# Editing a minibinder against a thioesterase domain-containing protein

The target is a thioesterase domain-containing protein from Actinomycetes.

Target sequence: MSSASTHFEKLTRCCMRCRISRYLNKTIEIEKAGVARVAIPFQPDLTQNADFLHAAMLFEVGDTAGFMAANSLEETYSVLTVDYHINLIRPVRKEGVYALGEVVTAGKTIYVARSDVYSESGKLVAAGQGTYTVSKILLADLDGYND

Starting binder sequence: SEFRREFRSLQESFARLQQRFEEFVKHQAGNPEAQRELGRGIFMLSMAMTKFGQALVAAGGPEAEELKAELRVLKRQLIRLQAAFPEFVRELDR

Folding the sequences together gives this model.
């Protein structure tokens, strides 16, 4: 009988408990060390004109995937986004989106992760990269990590 | 169990999705509606598998651990399909 969650399971639980994650109906999965997927379904409340998804949502899923990928490699402290730069490639209309985050460089305190966003129909809608730094916030102190 | 029934349901959904992908490749290339429906199917199944995995983590125990391992295998198959879909779509857009 397993009595303990893995780091990936604990980290995902923390992020899923955030009010914004519940509000967005977000799913988060760490596929392996340094690689994460984040998705949100289509929701009319996240749109702007003519049911186009607000671009802020592309940043949200892309940044989440990047920092989850980075924090999957850091088992003691939470990471913080230093920056996440995206190029908006295609508008998204009446579709959900998912981001694929992957660490491309892992230093002692700095992680760089690529994080690209796709529509549910499979088109690249944003290309991005983020820089994430190890913070002084213990994962063990976060709500949900050691539950 | 309920978990075993849900896992079997996910397996069946993946099998149907895989068949739909094969049919799309053979017969419906260039059909925007078919493309959107297939993409939606892949996307929704991915989210459903992730949510099921989270439910297994919350439940714990030997059955949940066994099903987590089986789900991991199934999810890898879906991820390969999901990765292939954008590549195929890019070929259509040329």
């Amino acid at each position: 009988m397993s009595s303990a969650s893995t780091h990936f399971e604990k980290l995902t639980r923390c992020c899923m408990r955030c009010r914004i994650s519940r509000y967005l109906n977000k799913t988060i999965e760490i596929e392996k060390a340094g690689v994460a997927r984040v998705a949100i379904p289509f929701q009319p409340d996240l749109t702007q004109n003519a049911d186009f998804l607000h671009a802020a949502m592309l940043f949200e899923v892309g940044d989440t995937a990047g920092f989850m990928a980075a924090n999957s490699l850091e088992e003691t402290y939470s990471v913080l986004t230093v920056d996440y730069h995206i190029n908006l490639i295609r508008p998204v209309r009446k579709e959900g989106v998912y981001a694929l985050g992957e660490v491309v460089t892992a230093g002692k305190t700095i992680y760089v992760a690529r994080s690209d966003v796709y529509s549910e129909s499979g088109k690249l809608v944003a290309a991005g990269q983020g820089t994430y730094t190890v913070s002084k916030i213990l994962l063990a102190d976060l709500d949900g990590y050691n539950d | 169990s309920e978990f075993r029934r849900e896992f079997r349901s996910l397996q069946e959904s993946f099998a149907r999705l895989q068949q739909r992908f094969e049919e799309f490749v053979k017969h419906q290339a260039g059909n925007p509606e078919a493309q959107r429906e297939l993409g939606r199917g892949i996307f929704m199944l991915s989210m459903a598998m992730t949510k099921f995995g989270q439910a297994l983590v919350a439940a714990g125990g030997p059955e949940a651990e066994e099903l987590k391992a089986e789900l991991r295998v199934l999810k890898r198959q879906l991820i390969r399909l999901q990765a292939a879909f954008p590549e195929f779509v890019r070929e259509l857009d040329r």

All structures and binding effects described here are computed predictions, and experiments might show something different.

## Mutant 1: F43P

F43P ranks far worse than the starting design, which is the first parent sequence. F43 sits on the binder's second helix, where its ring nestles among target residues A39, I40, P41, G96, V97, Y98 and E120. With proline there, the binder can no longer be placed reliably on the target. Proline offers much less nonpolar surface, and it also lacks the backbone NH that a helix uses for hydrogen bonding, so either lost packing or a disturbed helix could be responsible. The edit is dropped.

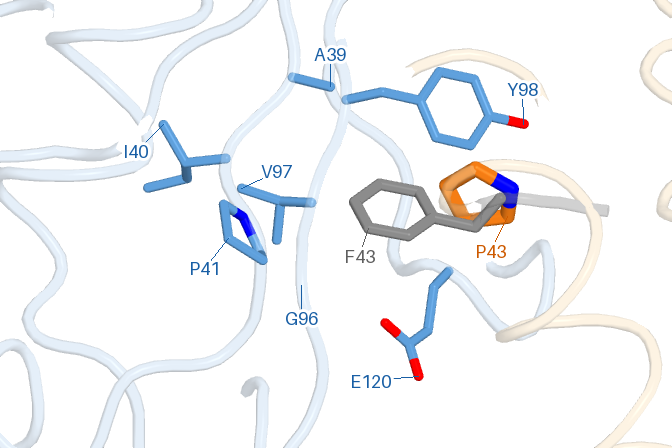
F43P laid onto the parent's pose, with the old side chain in gray, the new one in orange, and target residues A39, I40, P41, G96, V97, Y98 and E120 in blue. In every panel, a dashed line is a polar contact in that particular model; the text counts only contacts that most of the models share.

## Mutant 2: K51V+F85Q

The predicted effect of K51V+F85Q is strongly negative. In the parent sequence, K51 on helix 2 lies against target T27, and F85 on helix 3 covers target S121 and G122. The mutant has no dependable bound arrangement from which to read new contacts. Valine is short and branched close to the backbone, which helices tend to disfavor, while glutamine replaces a flat ring with a flexible polar chain. Either could hurt, and neither is kept.

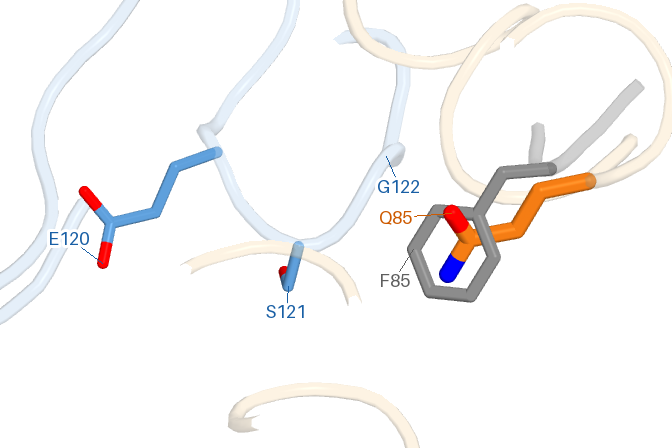
F85Q overlaid on the parent's pose, beside target E120, S121 and G122.

## Mutant 3: K75V+F85Y

K75V+F85Y comes out far behind in the prediction. Binder K75, on helix 3, rests against target E29 and forms a salt bridge with it, a pairing of opposite charges that valine cannot make. Tyrosine keeps the ring at binder position 85 but adds a hydroxyl, which needs room and a partner near target S121 and G122. The mutant's placement is uncertain, and the effects of the two edits cannot be separated. The parent sequence stands.

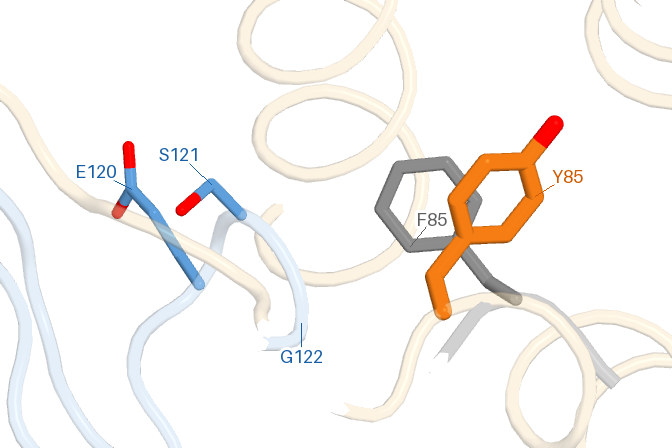
F85Y superimposed on the parent's pose, near target E120, S121 and G122.

## Mutant 4: F43Q

With F43Q, predicted affinity decreases sharply, and the edit is discarded. The ring's contacts around target P41, V97 and Y98 give way to a complex with no trustworthy geometry. This mutant helps to interpret the earlier proline: glutamine is comfortable in a helix, yet it also fares badly. The simplest inference covering both is that this patch of the target needs the broad, nonpolar surface that phenylalanine supplies.

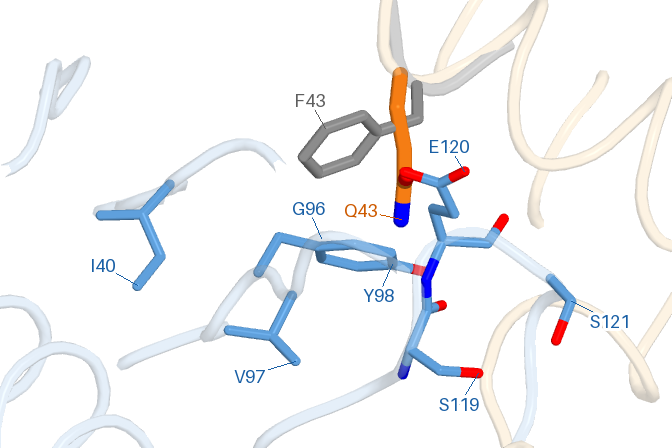
F43Q laid onto the parent's pose, among target I40, G96, V97, Y98, S119, E120 and S121.

## Mutant 5: F43Y+K51Q

F43Y+K51Q ranks much worse than the parent sequence. No convincing bound position emerges, so the fate of the contacts between binder position 43 and the patch around target Y98, or between binder position 51 and target T27, is unknown. Tyrosine adds only a hydroxyl, but burying one without a hydrogen-bond partner is costly. That reading fits the other results at position 43, although the accompanying loss of lysine prevents a firm assignment. Both edits are left behind.

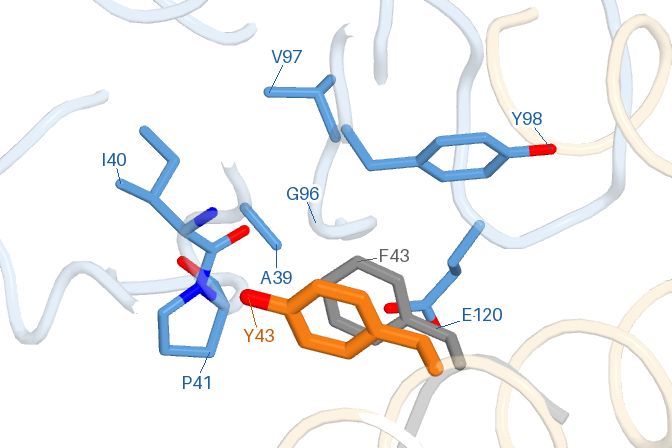
F43Y overlaid on the parent's pose, with target A39, I40, P41, G96, V97, Y98 and E120.

## Mutant 6: I79F

Predicted affinity increases with I79F. On helix 3, the old isoleucine and the new phenylalanine both lie against target E31. Elsewhere, binder S46 gains a hydrogen bond to target R37, and binder V89 gains contact with target G122.

A ring beside a glutamate may seem an odd match, but long charged side chains have nonpolar stems that a flat ring can cover. The benefit may come from that broader packing, from a small adjustment of the whole interface, or from both. The I79F mutant becomes the parent sequence.

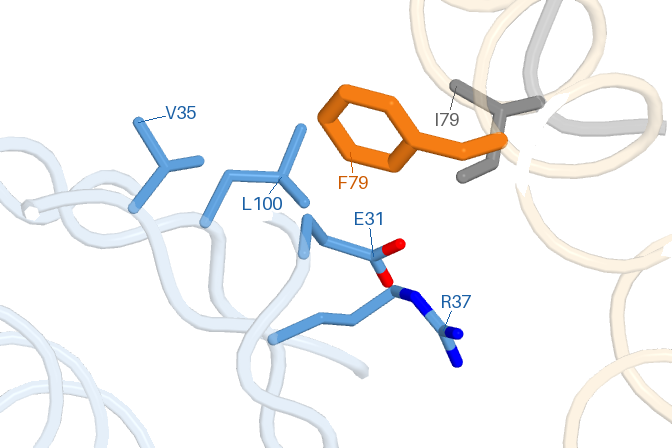
I79F with target E31, V35, R37 and L100.

## Mutant 7: A83D+D93E

A83D+D93E comes out ahead in the prediction. Both edits are on helix 3. Binder A83 has no lasting contact with the target, whereas D83 forms a salt bridge with target R37. Binder D93 pairs with target R90 in the current parent, and glutamate, longer by one methylene, reaches both R90 and K123 of the target. Binder F79 also gains contact with target E29, while binder S46 loses its hydrogen bond to target R37 and binder Q54 loses contact with target M16.

Placing acidic groups within reach of the target's basic residues is a plausible source of the gain, though neither edit is tested alone. Both are carried forward.

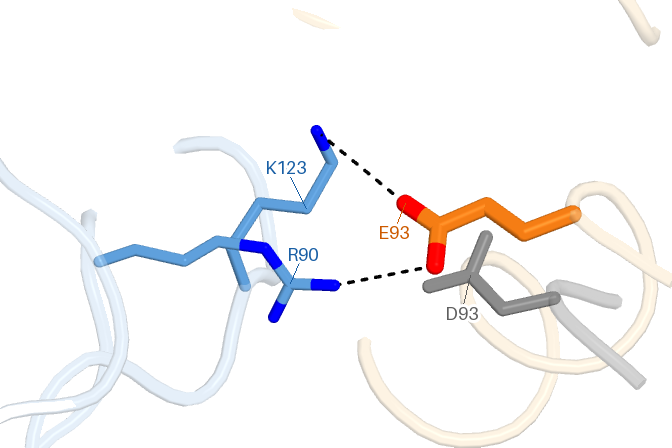
D93E with target R90 and K123.

## Mutant 8: A58E

A58E ranks about the same as the parent sequence. Neither alanine nor glutamate at this helix 2 position engages the target consistently, so the added charge presumably has no partner there. Binder E93 stops packing against target K123, with no evident cost. The edit is not adopted.

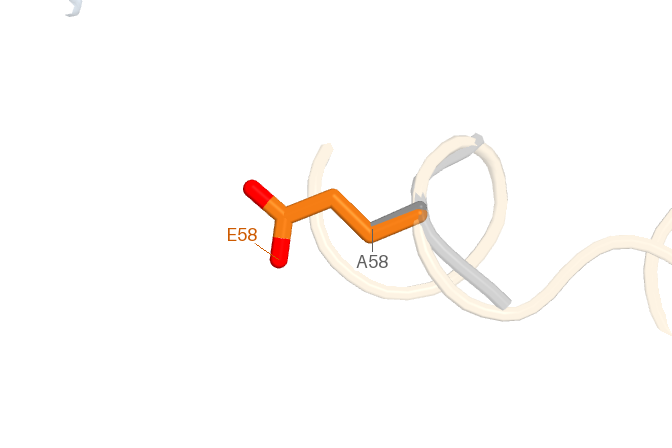
A58E, with no target residue close enough to be drawn.

## Mutant 9: S46H+F79N+E93L

For S46H+F79N+E93L, the predicted effect is large and negative. On helix 2, histidine at position 46 presses against target R37, which serine only grazes. Binder F79 spans target E29, E31 and R37, but the smaller, polar asparagine merely brushes E31. Leucine at binder position 93 gives up the salt bridges to target R90 and K123.

The changes spread to unedited positions. Binder D83 loses its bridge to target R37, and binder Q35 and F85 lose their contacts with target S121, although binder Q82 gains a hydrogen bond to target Y98. The lost packing and charge pairing probably outweigh the additions, but no single edit can be blamed. The parent sequence is retained.

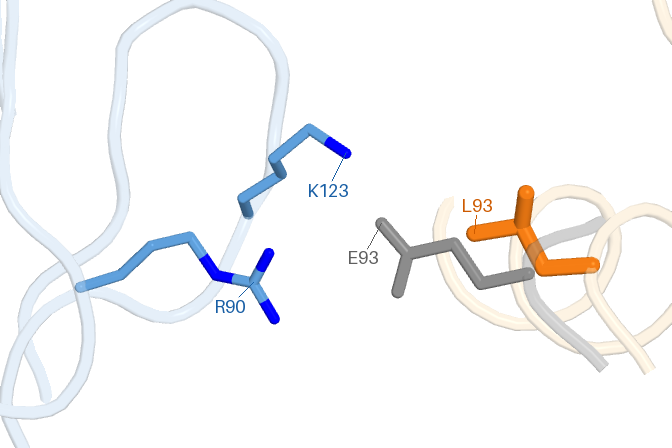
E93L with target R90 and K123.

## Mutant 10: R8E

R8E leaves predicted affinity essentially unchanged. Position 8 is on the binder's first helix and makes no sustained contact with the target before or after the edit. Even a full charge reversal seems to matter little at a site outside the interface. R8 stays.

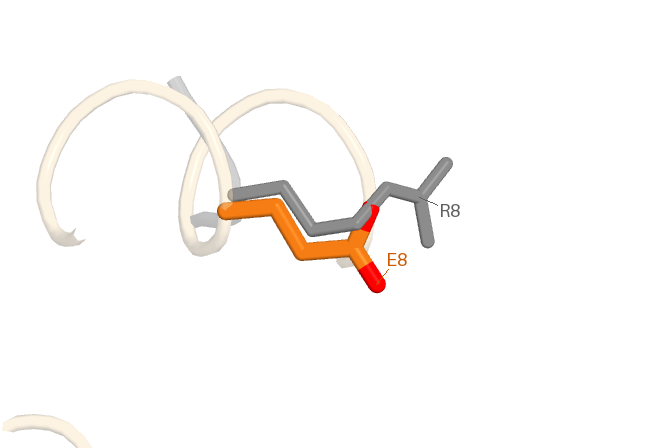
R8E, with no target residue near enough to appear.

## Mutant 11: G39Y+V57H+Q82W

G39Y+V57H+Q82W falls far behind in the prediction. In the parent sequence, G39 on helix 2 skims target E120 and S121, and V57 on the same helix touches target E9. Binder Q82, on helix 3, hydrogen-bonds to target R37 and leans on target Y98.

The mutant yields no reliable complex. All three replacements are bulkier, so crowding is a reasonable guess, particularly where glycine allows a close approach. Tryptophan also lacks the side-chain oxygen with which glutamine can accept a hydrogen bond from arginine. The individual effects are unresolved, and none of the edits is kept.

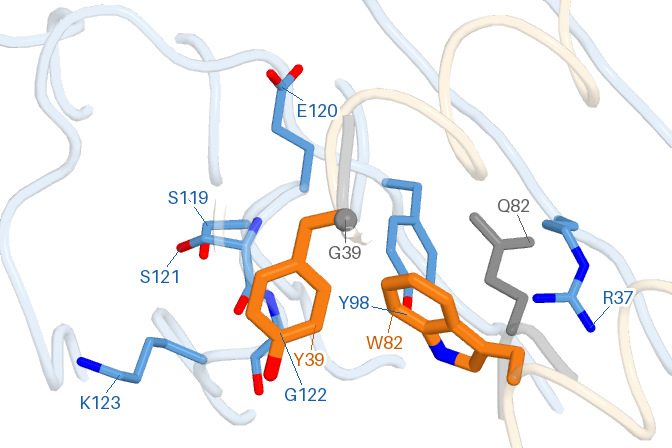
Q82W and G39Y laid onto the parent's pose, with target R37, Y98 and S119 through K123.

## Mutant 12: S9A+F52L

The predicted effect of S9A+F52L is neutral. Position 9 on binder helix 1 and position 52 on helix 2 have no persistent target contacts in either version. Compare this with binder F43: the cost of removing a phenylalanine appears to depend on what its ring touches. The parent sequence remains as it is.

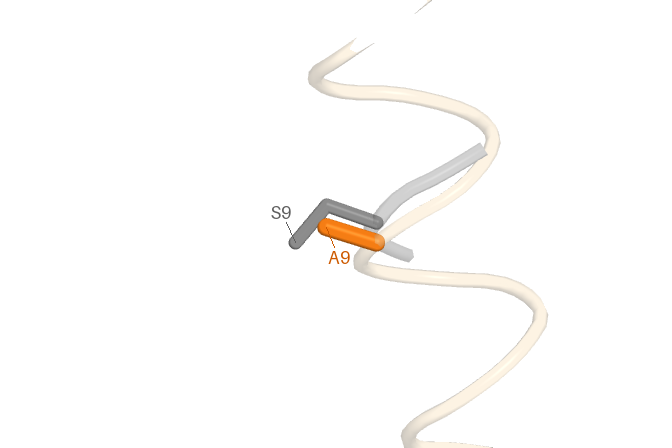
S9A, with no target residue close enough to show.

## Mutant 13: A58E+R94Q

A58E+R94Q comes out level with the parent sequence in the prediction. Binder E58 again finds no regular partner on the target. Position 94, at the binder's C-terminal end, has none as either arginine or glutamine, even though its neighbor E93 forms salt bridges across the interface. Neither edit is carried forward.

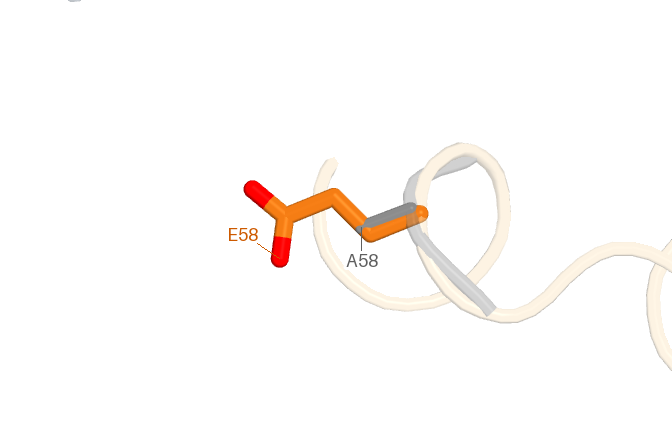
A58E in this double mutant, with no target residue within drawing range.

## Mutant 14: K68Y+K75H+F79K

Predicted affinity decreases greatly with K68Y+K75H+F79K. All three edits lie on helix 3. Tyrosine at position 68 loses the lysine's salt bridge to target E9. Histidine at position 75, shorter than lysine and mostly uncharged at neutral pH, keeps only a glancing contact with target E29. The new binder K79 does bridge to target E29 and touch target R37, but the ring's packing against target E29 and E31 is gone, as is the hydrogen bond from binder T50 to target E29.

The replacement salt bridge apparently cannot make up for the original arrangement of lysines and ring. The parent sequence is kept.

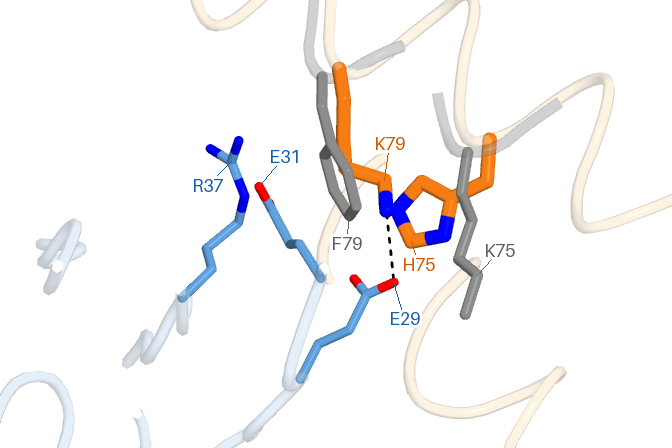
F79K and K75H with target E29, E31 and R37.

## Mutant 15: S46A+K51R+P86A

S46A+K51R+P86A ranks better than the parent sequence. Alanine at binder position 46 gives up only a marginal contact with target R37. Arginine at position 51 preserves the packing against target T27 and adds a hydrogen bond to the backbone of target N25. Alanine at position 86 touches target Y118 and G122, just as proline does. Binder E93 meanwhile loses its packing and salt bridge with target K123.

Arginine's longer reach may help, and so may removing a proline from within helix 3, an effect the contacts would not reveal. The credit cannot be divided, and all three edits are kept.

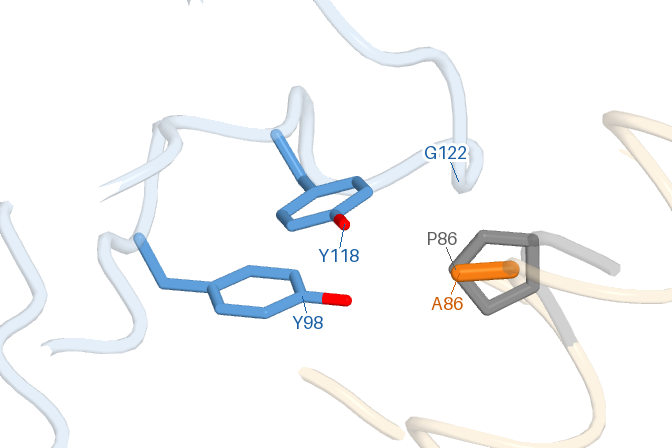
P86A with target Y98, Y118 and G122.

## The final design: S46A+K51R+I79F+A83D+P86A+D93E

Mutant 15 is the best design overall. It ranks far better than the starting binder, and its interface is predicted with confidence.

Final binder sequence: SEFRREFRSLQESFARLQQRFEEFVKHQAGNPEAQRELGRGIFMLAMAMTRFGQALVAAGGPEAEELKAELRVLKRQLFRLQDAFAEFVRELER

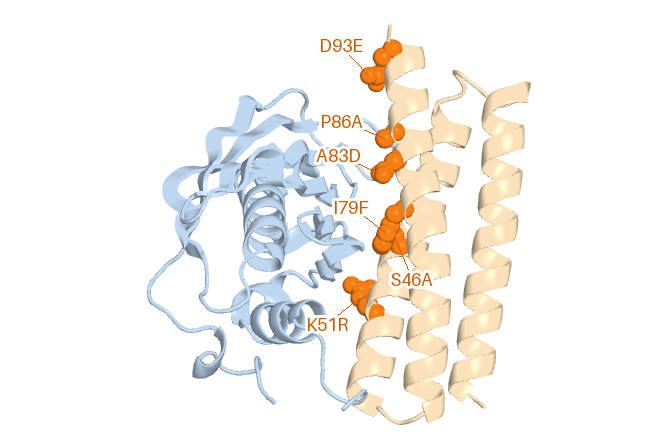
The whole final complex, with the target in pale blue, the binder in pale orange, and side chains that differ from the start as orange spheres.

## What this target wants from a binder

The predictions favor an interface carried by binder helices 2 and 3, with the firmest evidence for phenylalanine at positions 43 and 79. F43 covers the patch around target A39, P41, V97 and Y98, while F79 lies across target E29, E31 and R37 and outperforms isoleucine. Binder M47, F85, A86 and V89 supply further nonpolar contact. Both mutants that replace F85 fare badly, though each has another edit.

Around this packing, the favored designs match the target's local charge. Binder R40, K68 and K75 meet target E120, E9 and E29, respectively, while binder D83 and E93 meet target R37 and R90. Hydrogen bonds link binder T50 to target E29, binder Q82 to target R37, and binder Q35 and R51 to the target backbone at S121 and N25. Support for these polar positions comes from modelled contacts and combined edits, so their individual worth is less certain.

The predictions argue against proline or glutamine at binder position 43. More tentatively, they disfavor tyrosine there, polar replacements for F79 or F85, removal of the paired charges, and added bulk at positions 39, 57 and 82 together. The edits tried at binder positions 8, 9, 52, 58 and 94 make little difference, so predicted gains are more likely on the face that meets the target, with its rings preserved and its charges within reach of a partner.